Design review of a nanobody against a Peptoniphilus SprT-like protein

The target is an SprT-like domain-containing protein from Peptoniphilus, or possibly one domain of it. Its site combines strands, a helix and nearby loops, mostly toward the C-terminus.

Target sequence: MYITQKIADKTLLKVKSEIEQLGIQVGKIKPSVKLTSNKTTLGTCNKLNNSDFDFEIRITKYIANEQALKNTIAHEILHSVKGCFNHQKKWKAMAEKVNSKYGYNITRLGDISEANVKPKYIVVCKNCGLEYKYFKKGKVIKYLEANSKNIKCGKCRGELELKK

Starting nanobody sequence: QVQLQESGGGLVQPGGSLRLSCAASGDLSSLIAMGWYRQAPGHQRELVAVKRNSGSTQYTESVKGRFTISRDNARKMVYLQMNSLKPEDTAVYYCNARFRIEYGGNYLEYDYWGQGTQVTVSS

Co-folded model of the target and the binder:
């Protein structure tokens, strides 16, 4: 496992400082990351009650490398900004600003492929080979099972196939 | 969740005109395009026209200059104006609504279809 409490806390401090240097007014974040065993979510930004801090950043211990950790922590720090406890325009604009300045890859959903967790479902585009990995039977798997002709690869519109 | 209802099909003479309408209802928040496809007996369903949320349009070559797609976003409608109709335009015409399904920094697309409206071009 790449993640330790020490690595997580140092990375929180570094990423928070970088975001602040862009003039982004982050919320009052607890300076210690809470490590979780979550296999489907890389991180969360949780509001705190009855605390000297307003937010706690929680990160799965399954994050596999430094860049994945930085992307995930940055994603969650941005939720502490006033009006950004969502993924709408303001949050997206800040994510793009951080990505441009520091070379991060902050995305709306995060990429679970950056975690050391095996998916239950792998969907592959038969034309371009793009893989879509899922950990439960959600809407994509249900759509594919109901009518595979109606769901297509977003890159090339190729036919999708569920691997065993 | 999403329903598409076509209307406006029928029988018309060569050179005539028809206007197809499609009403969309349900959760349209992830809609990225609406359009029309057609299918003649023994053939695959083919694109006729699509209008994307960006405003861009695409037509199959055989209908360019004769067919015009338009959208009324307030009423959640898409229309196909078909002029100078030919016998080879005879088909069942299907309304299509294309949706985006997010996946990290990428996505998938999902299509909803209406039940179709018959267009017949004959003397």
């Amino acid at each position: 496992m790449y993640i330790t409490q020490k690595i997580a806390d140092k990375t929180l401090l570094k990423v928070k400082s970088e975001i602040e240097q862009l003039g982004i007014q982050v919320g009052k974040i607890k300076p210690s990351v809470k490590l979780t065993s979550n296999k489907t979510t890389l991180g969360t930004c949780n509001k705190l009650n009855n605390s000297d801090f307003d937010f706690e950043i929680r990160i799965t211990k399954y994050i596999a490398n430094e860049q994945a950790l930085k992307n995930t922590i940055a994603h969650e720090i941005l939720h502490s900004v006033k009006g950004c406890f969502n993924h709408q325009k303001k949050w997206k604009a800040m994510a793009e600003k951080v990505n441009s300045k520091y070379g991060y890859n902050i995305t709306r959903l995060g990429d679970i492929s950056e975690a050391n967790v095996k998916p239950k479902y792998i969907v592959v585009c038969k034309n371009c080979g793009l893989e879509y990995k899922y950990f439960k039977k959600g809407k994509v798997i249900k759509y594919l099972e109901a009518n595979s002709k109606n769901i297509k690869c977003g890159k090339c519109r190729g036919e999708l196939e569920l691997k065993k | 969740q999403v329903q598409l209802q076509e209307s406006g099909g029928g029988l018309v003479q060569p050179g005539g005109s028809l206007r197809l309408s499609c009403a969309a209802s349900g959760d349209l928040s992830s809609l990225i395009a609406m359009g029309w496809y057609r299918q003649a007996p023994g053939h695959q369903r083919e694109l006729v026209a699509v209008k994307r949320n960006s405003g861009s349009t695409q037509y199959t070559e055989s209908v360019k200059g004769r067919f015009t797609i338009s959208r009324d976003n307030a009423r959640k409608m898409v229309y196909l104006q078909m002029n100078s109709l030919k016998p080879e335009d005879t088909a069942v015409y299907y309304c299509n609504a294309r949706f985006r399904i997010e996946y990290g920094g990428n996505y998938l697309e999902y299509d909803y279809w209406g039940q179709g409206t018959q267009v017949t071009v004959s003397s």

All structures and binding outcomes here are computed predictions, and none has been measured. Numbering is sequential along each chain, without an antibody scheme.

The starting nanobody, which is the first reference, engages mainly through CDR3. This loop lies against target Tyr132, Tyr134 and Ile151 in the strands and Val140 and Tyr143 in the helix, and forms salt bridges to target Arg157.

1. One would expect the variant with valine in place of Leu108 to bind more weakly than the reference. This CDR3 leucine rests against target Tyr132, Val140 and Ile151, whereas the variant cannot be placed reliably. Valine may be too short to reach that hydrophobic patch, and leucine stays.

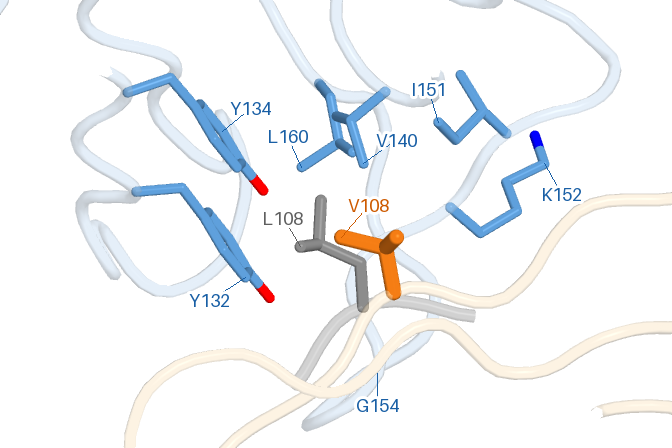
Valine (orange) in place of binder Leu108 (gray), with target residues including Tyr132, Val140 and Ile151 in blue. Each close-up shows one of several predicted models, with close polar atoms joined by dashes; the text counts only contacts that most of the models share.

2. Isoleucine in place of Leu31 seems inconsequential for predicted binding. Neither side chain keeps a contact with the target from this CDR1 position, which fits a neutral swap. Binder Glu109 loses its packing against target Arg157 at no evident cost, and the reference is unchanged.

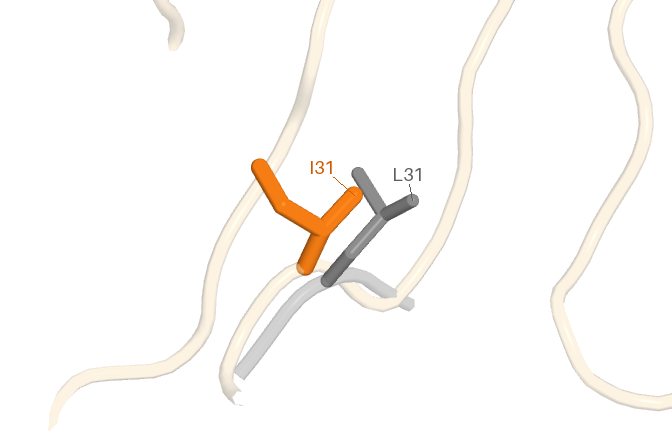
Isoleucine in place of binder Leu31, with no target residue near enough to draw.

3. The variant with tryptophan in place of Glu109 probably binds far less strongly, according to the prediction. The CDR3 glutamate pairs its backbone with that of target Lys152 and forms a salt bridge to target Arg157. Lost charge and added bulk could each explain why no dependable pose emerges. Glutamate stays.

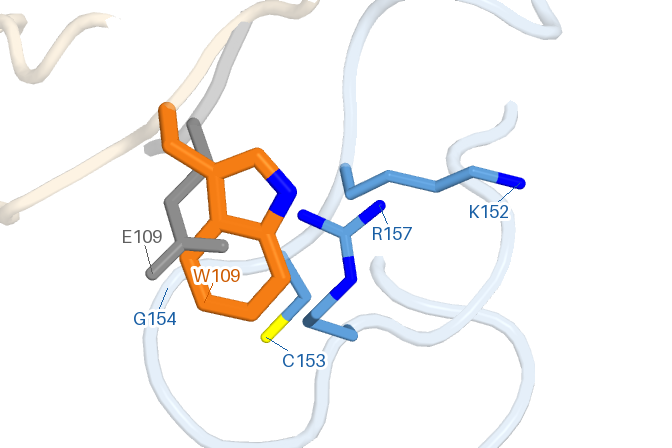
Tryptophan in place of binder Glu109, overlaid on the earlier pose beside target Lys152 and Arg157.

4. The variant with asparagine in place of Gly105 is assessed against the reference, and its predicted binding is judged better. The CDR3 glycine only grazes target Thr107 and asparagine holds no steady contact, so contacts do not explain the gain. A less flexible loop is one possibility. This variant becomes the reference.

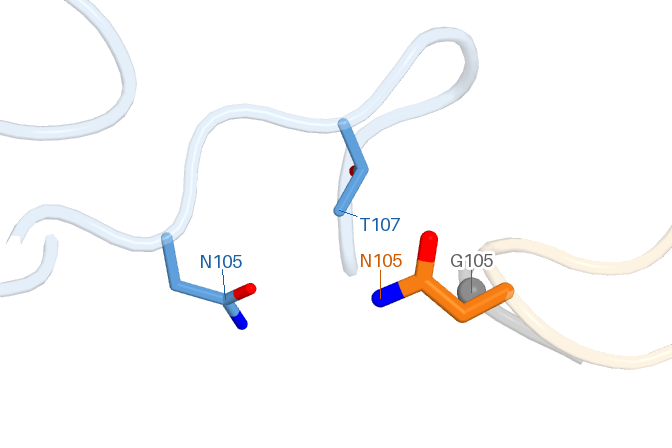
Asparagine in place of binder Gly105, near the target's own Asn105 and Thr107.

5. The bottom line on alanine in place of Tyr103 with tyrosine in place of Asn105 is that predicted binding is about the same. Binder Tyr103 lies against target Tyr132 and Tyr134 and hydrogen-bonds to the Lys133 backbone. Alanine only brushes Tyr134, and the new tyrosine finds no steady partner. Added packing by binder Leu108 and Asp111 may compensate. Neither change is kept.

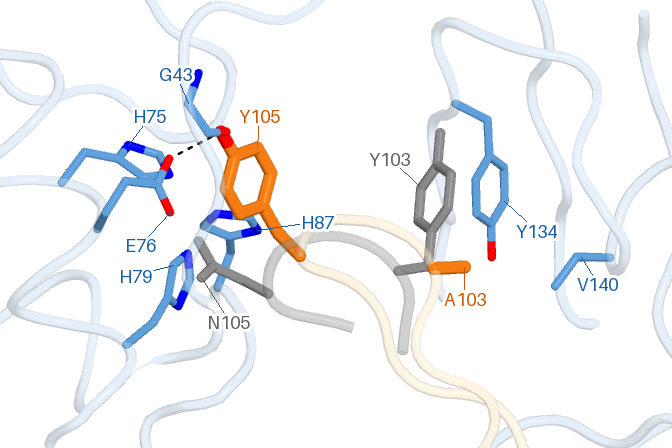
Alanine and tyrosine in place of binder Tyr103 and Asn105, with the old binder overlaid on the new pose near target His75, His79 and Tyr134.

6. One would expect leucine in place of Tyr103, together with asparagine in place of Asp111, to weaken binding greatly. In the reference, Asp111 of CDR3 pairs backbones with target Asn150 and forms a salt bridge to target Arg157. The variant has no reliable pose. Losing the charge is a plausible cause, but the two changes cannot be separated, and both are dropped.

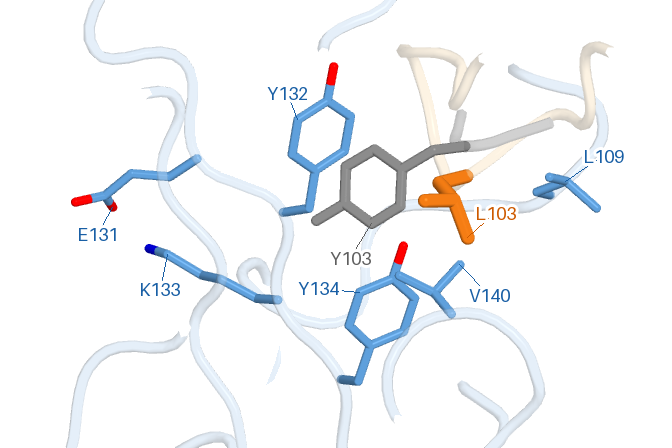
Leucine in place of binder Tyr103, overlaid on the earlier pose near target Tyr132, Lys133 and Tyr134.

7. Tyrosine in place of Arg98 with threonine in place of Tyr112 seems highly unfavorable to predicted binding. In CDR3, Arg98 sits against target Arg157 despite their like charges, and Tyr112 skims target Tyr143. Although the apparent repulsion is removed, the variant cannot be positioned with confidence. Either change could be responsible, and neither is kept.

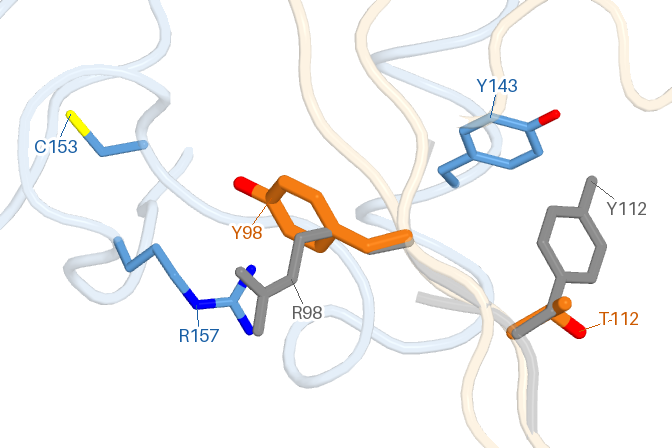
Tyrosine and threonine in place of binder Arg98 and Tyr112, overlaid on the earlier pose near target Tyr143 and Arg157.

8. The variant with phenylalanine in place of Arg52 probably binds more strongly, as modelled. This exchanges a positive charge for an aromatic ring in CDR2. Neither residue is in steady touch with the target, so the contacts leave the gain unexplained. Phe52 joins Asn105 in the reference.

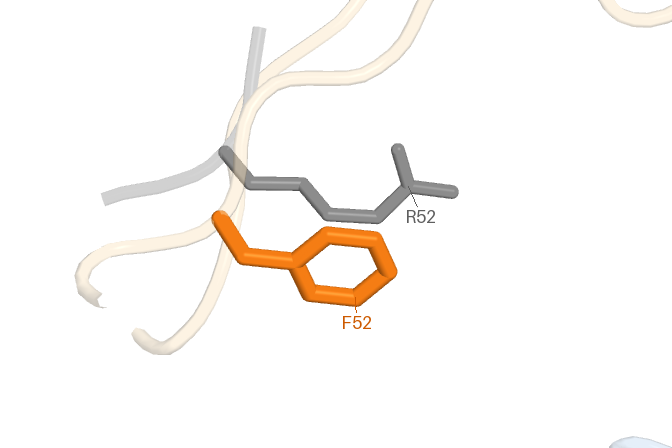
Phenylalanine in place of binder Arg52, with no target residue near enough to draw.

9. With valine in place of Asn106, computed binding is judged far worse than that of the reference. The CDR3 asparagine makes only a glancing contact with target Leu130, too little to explain why the variant lacks a credible pose. A beta-branched side chain may suit the loop's shape poorly. Asparagine stays.

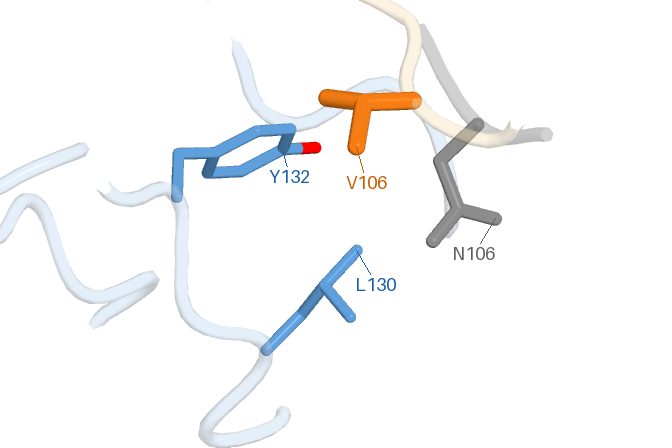
Valine in place of binder Asn106, overlaid on the earlier pose beside target Leu130 and Tyr132.

10. The verdict on valine in place of Tyr107 is much poorer predicted binding. The CDR3 tyrosine lies against target Gly154, hydrogen-bonds to it through both side chain and backbone, and also bonds through its backbone to target Tyr132. Valine keeps only the backbone bond to Gly154. The pose shifts and binder Ile101 and Tyr103 lose contacts, suggesting that the tyrosine steadies the loop. It is retained.

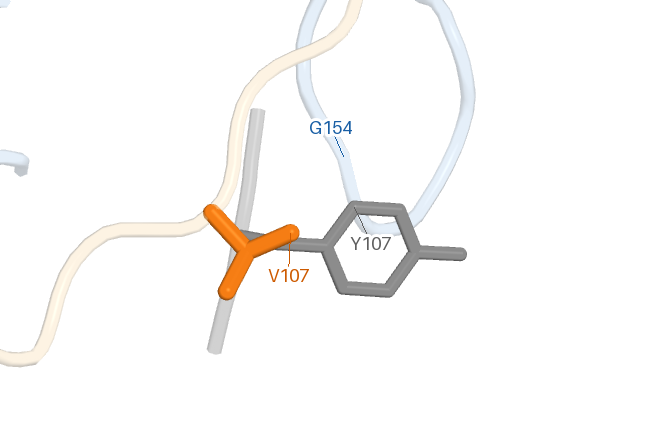
Valine in place of binder Tyr107, beside target Gly154.

11. One would expect the variant with proline in place of Tyr110 and asparagine in place of Asp111 to bind far more weakly. Binder Tyr110 nestles against target Tyr143, Asn150 and Ile151, while the variant yields no trustworthy pose. The missing ring, proline's constrained backbone and the lost charge beside target Arg157 could all contribute. Both changes are dropped.

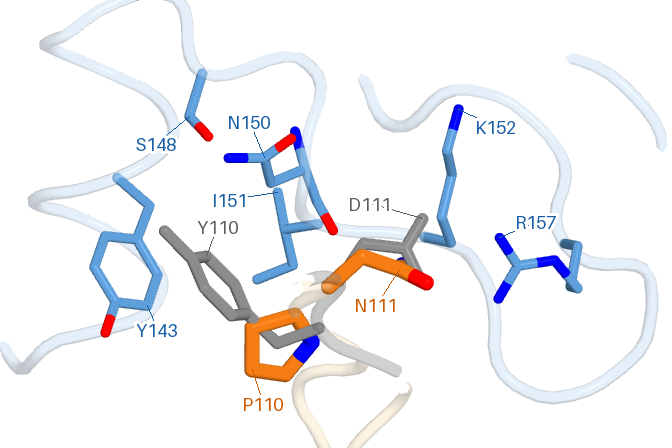
Proline and asparagine in place of binder Tyr110 and Asp111, overlaid on the earlier pose near target Tyr143, Asn150 and Arg157.

12. Glycine in place of Asn105, a return to the starting residue, seems strongly unfavorable to modelled binding. Neither residue holds a steady target contact, yet the pose moves. Binder Ile101 trades target Val140 for Ile151, and binder Tyr103 loses target Tyr132 and Lys133. This supports an indirect role in shaping the loop, and Asn105 stays.

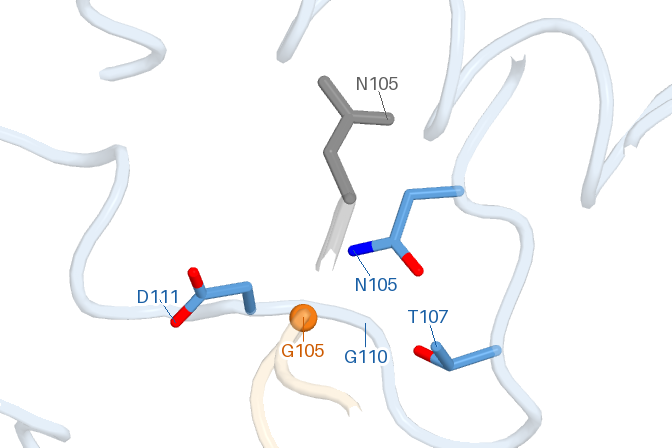
Glycine in place of binder Asn105, with the old binder overlaid on the new pose near target Thr107 and Gly110.

13. The variant with aspartate in place of Phe99 and asparagine in place of Tyr103 is predicted to bind more strongly. CDR3 position 99 has no lasting target contact before or after. Binder Asn103 still meets target Tyr132 and Tyr134 and bonds to the Lys133 backbone. Binder Asn106 now settles against target Leu130 and Tyr132, and binder Leu108 reaches target Leu160. The loop may fit more snugly, though neither change can be credited alone. Both enter the reference.

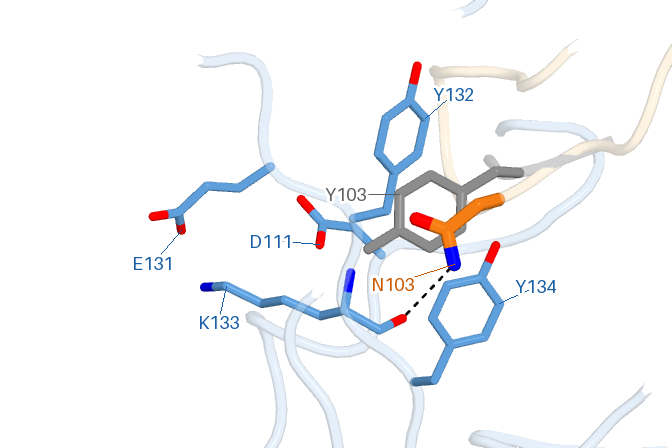
Asparagine in place of binder Tyr103, beside target Tyr132, Lys133 and Tyr134.

14. With phenylalanine in place of Leu108, predicted binding is judged far worse. The ring keeps leucine's contacts with target Tyr132, Ile151 and Leu160 and adds Val140. However, the pose shifts, with binder Ile101 leaving target Val140 and binder Asn103 losing target Tyr132 and Lys133. The extra bulk appears to displace its neighbors, and leucine stays.

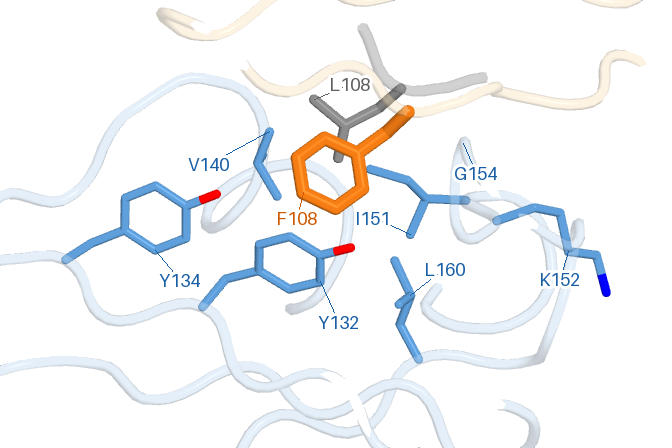
Phenylalanine in place of binder Leu108, with the old binder overlaid on the new pose near target Tyr132, Val140 and Ile151.

15. The bottom line on valine in place of Gly104 with tyrosine in place of Leu108 is much poorer computed binding. Binder Gly104 lightly touches target Leu109 and Gly110, and the variant has no convincing pose. Crowding at position 108 would fit the phenylalanine result, but valine may also strain the loop. Neither change is kept.

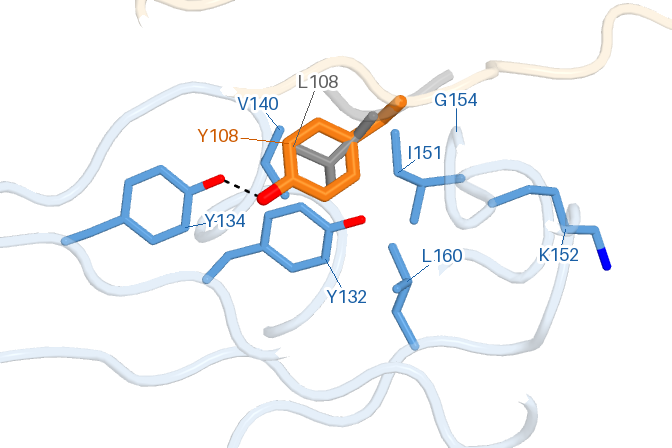
Tyrosine in place of binder Leu108, among target Tyr132, Val140, Ile151 and Leu160.

16. One would expect serine in place of Asn106 to weaken binding. Asparagine rests on target Leu130 and Tyr132, whereas serine scarcely reaches Tyr132, and binder Asn103 loses its bond to the target Lys133 backbone. Serine is presumably too short to support this stretch, so the reference stands.

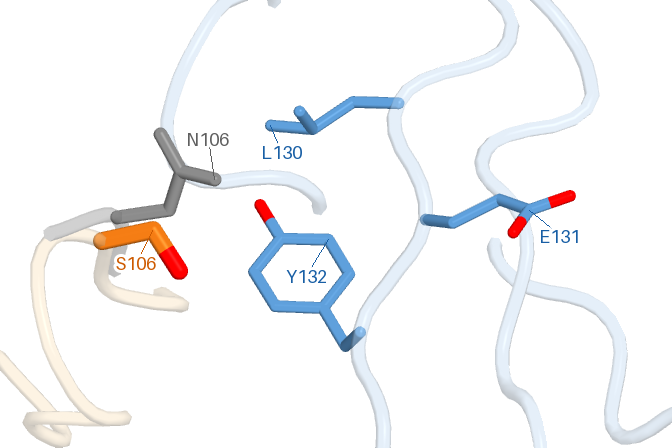
Serine in place of binder Asn106, beside target Leu130, Glu131 and Tyr132.

17. Asparagine in place of Glu109 seems unfavorable to predicted binding. The backbone bond to target Lys152 survives, but the salt bridge to target Arg157 becomes a hydrogen bond, and the binder Tyr107 side chain loses its bond to target Gly154. As with tryptophan, the result suggests that negative charge matters here. Glutamate stays.

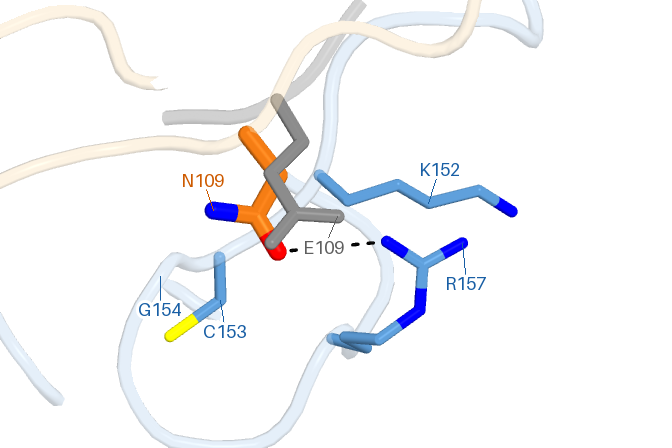
Asparagine in place of binder Glu109, beside target Lys152, Gly154 and Arg157.

The best design overall is variant 13, carrying Phe52, Asp99, Asn103 and Asn105. It is predicted to bind far better than the starting nanobody, with moderate confidence in the modelled interface.

Final sequence: QVQLQESGGGLVQPGGSLRLSCAASGDLSSLIAMGWYRQAPGHQRELVAVKFNSGSTQYTESVKGRFTISRDNARKMVYLQMNSLKPEDTAVYYCNARDRIENGNNYLEYDYWGQGTQVTVSS

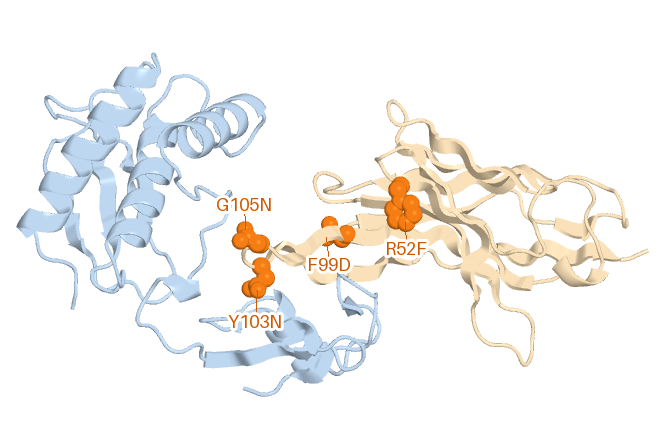
The final complex, with the target pale blue, the binder pale orange and side chains that differ from the start as orange spheres.

The predictions favor an interface carried by binder residues 106 to 111. They prefer asparagine at 106 against target Leu130 and Tyr132, tyrosine at 107 against target Gly154, and leucine at 108, where both a smaller and a larger hydrophobic side chain fare worse. They also favor glutamate at 109, facing target Arg157. Binder Tyr110, on target Tyr143 and Ile151, and binder Asp111, a second acid for Arg157, look worth keeping, although they are tested only in paired changes. Binder Ile101 against the helix and Glu102 in a salt bridge with target Arg108 are also part of the final interface, but remain untested.

Elsewhere in the binder, the predictions favor Phe52, asparagine over glycine at 105, and Asp99 together with Asn103, though of these only Asn103 steadily touches the target. They argue against valine at 106 or 107, serine at 106, aromatic rings at 108, removing the acids beside target Arg157, and the paired replacement of binder Arg98 and Tyr112.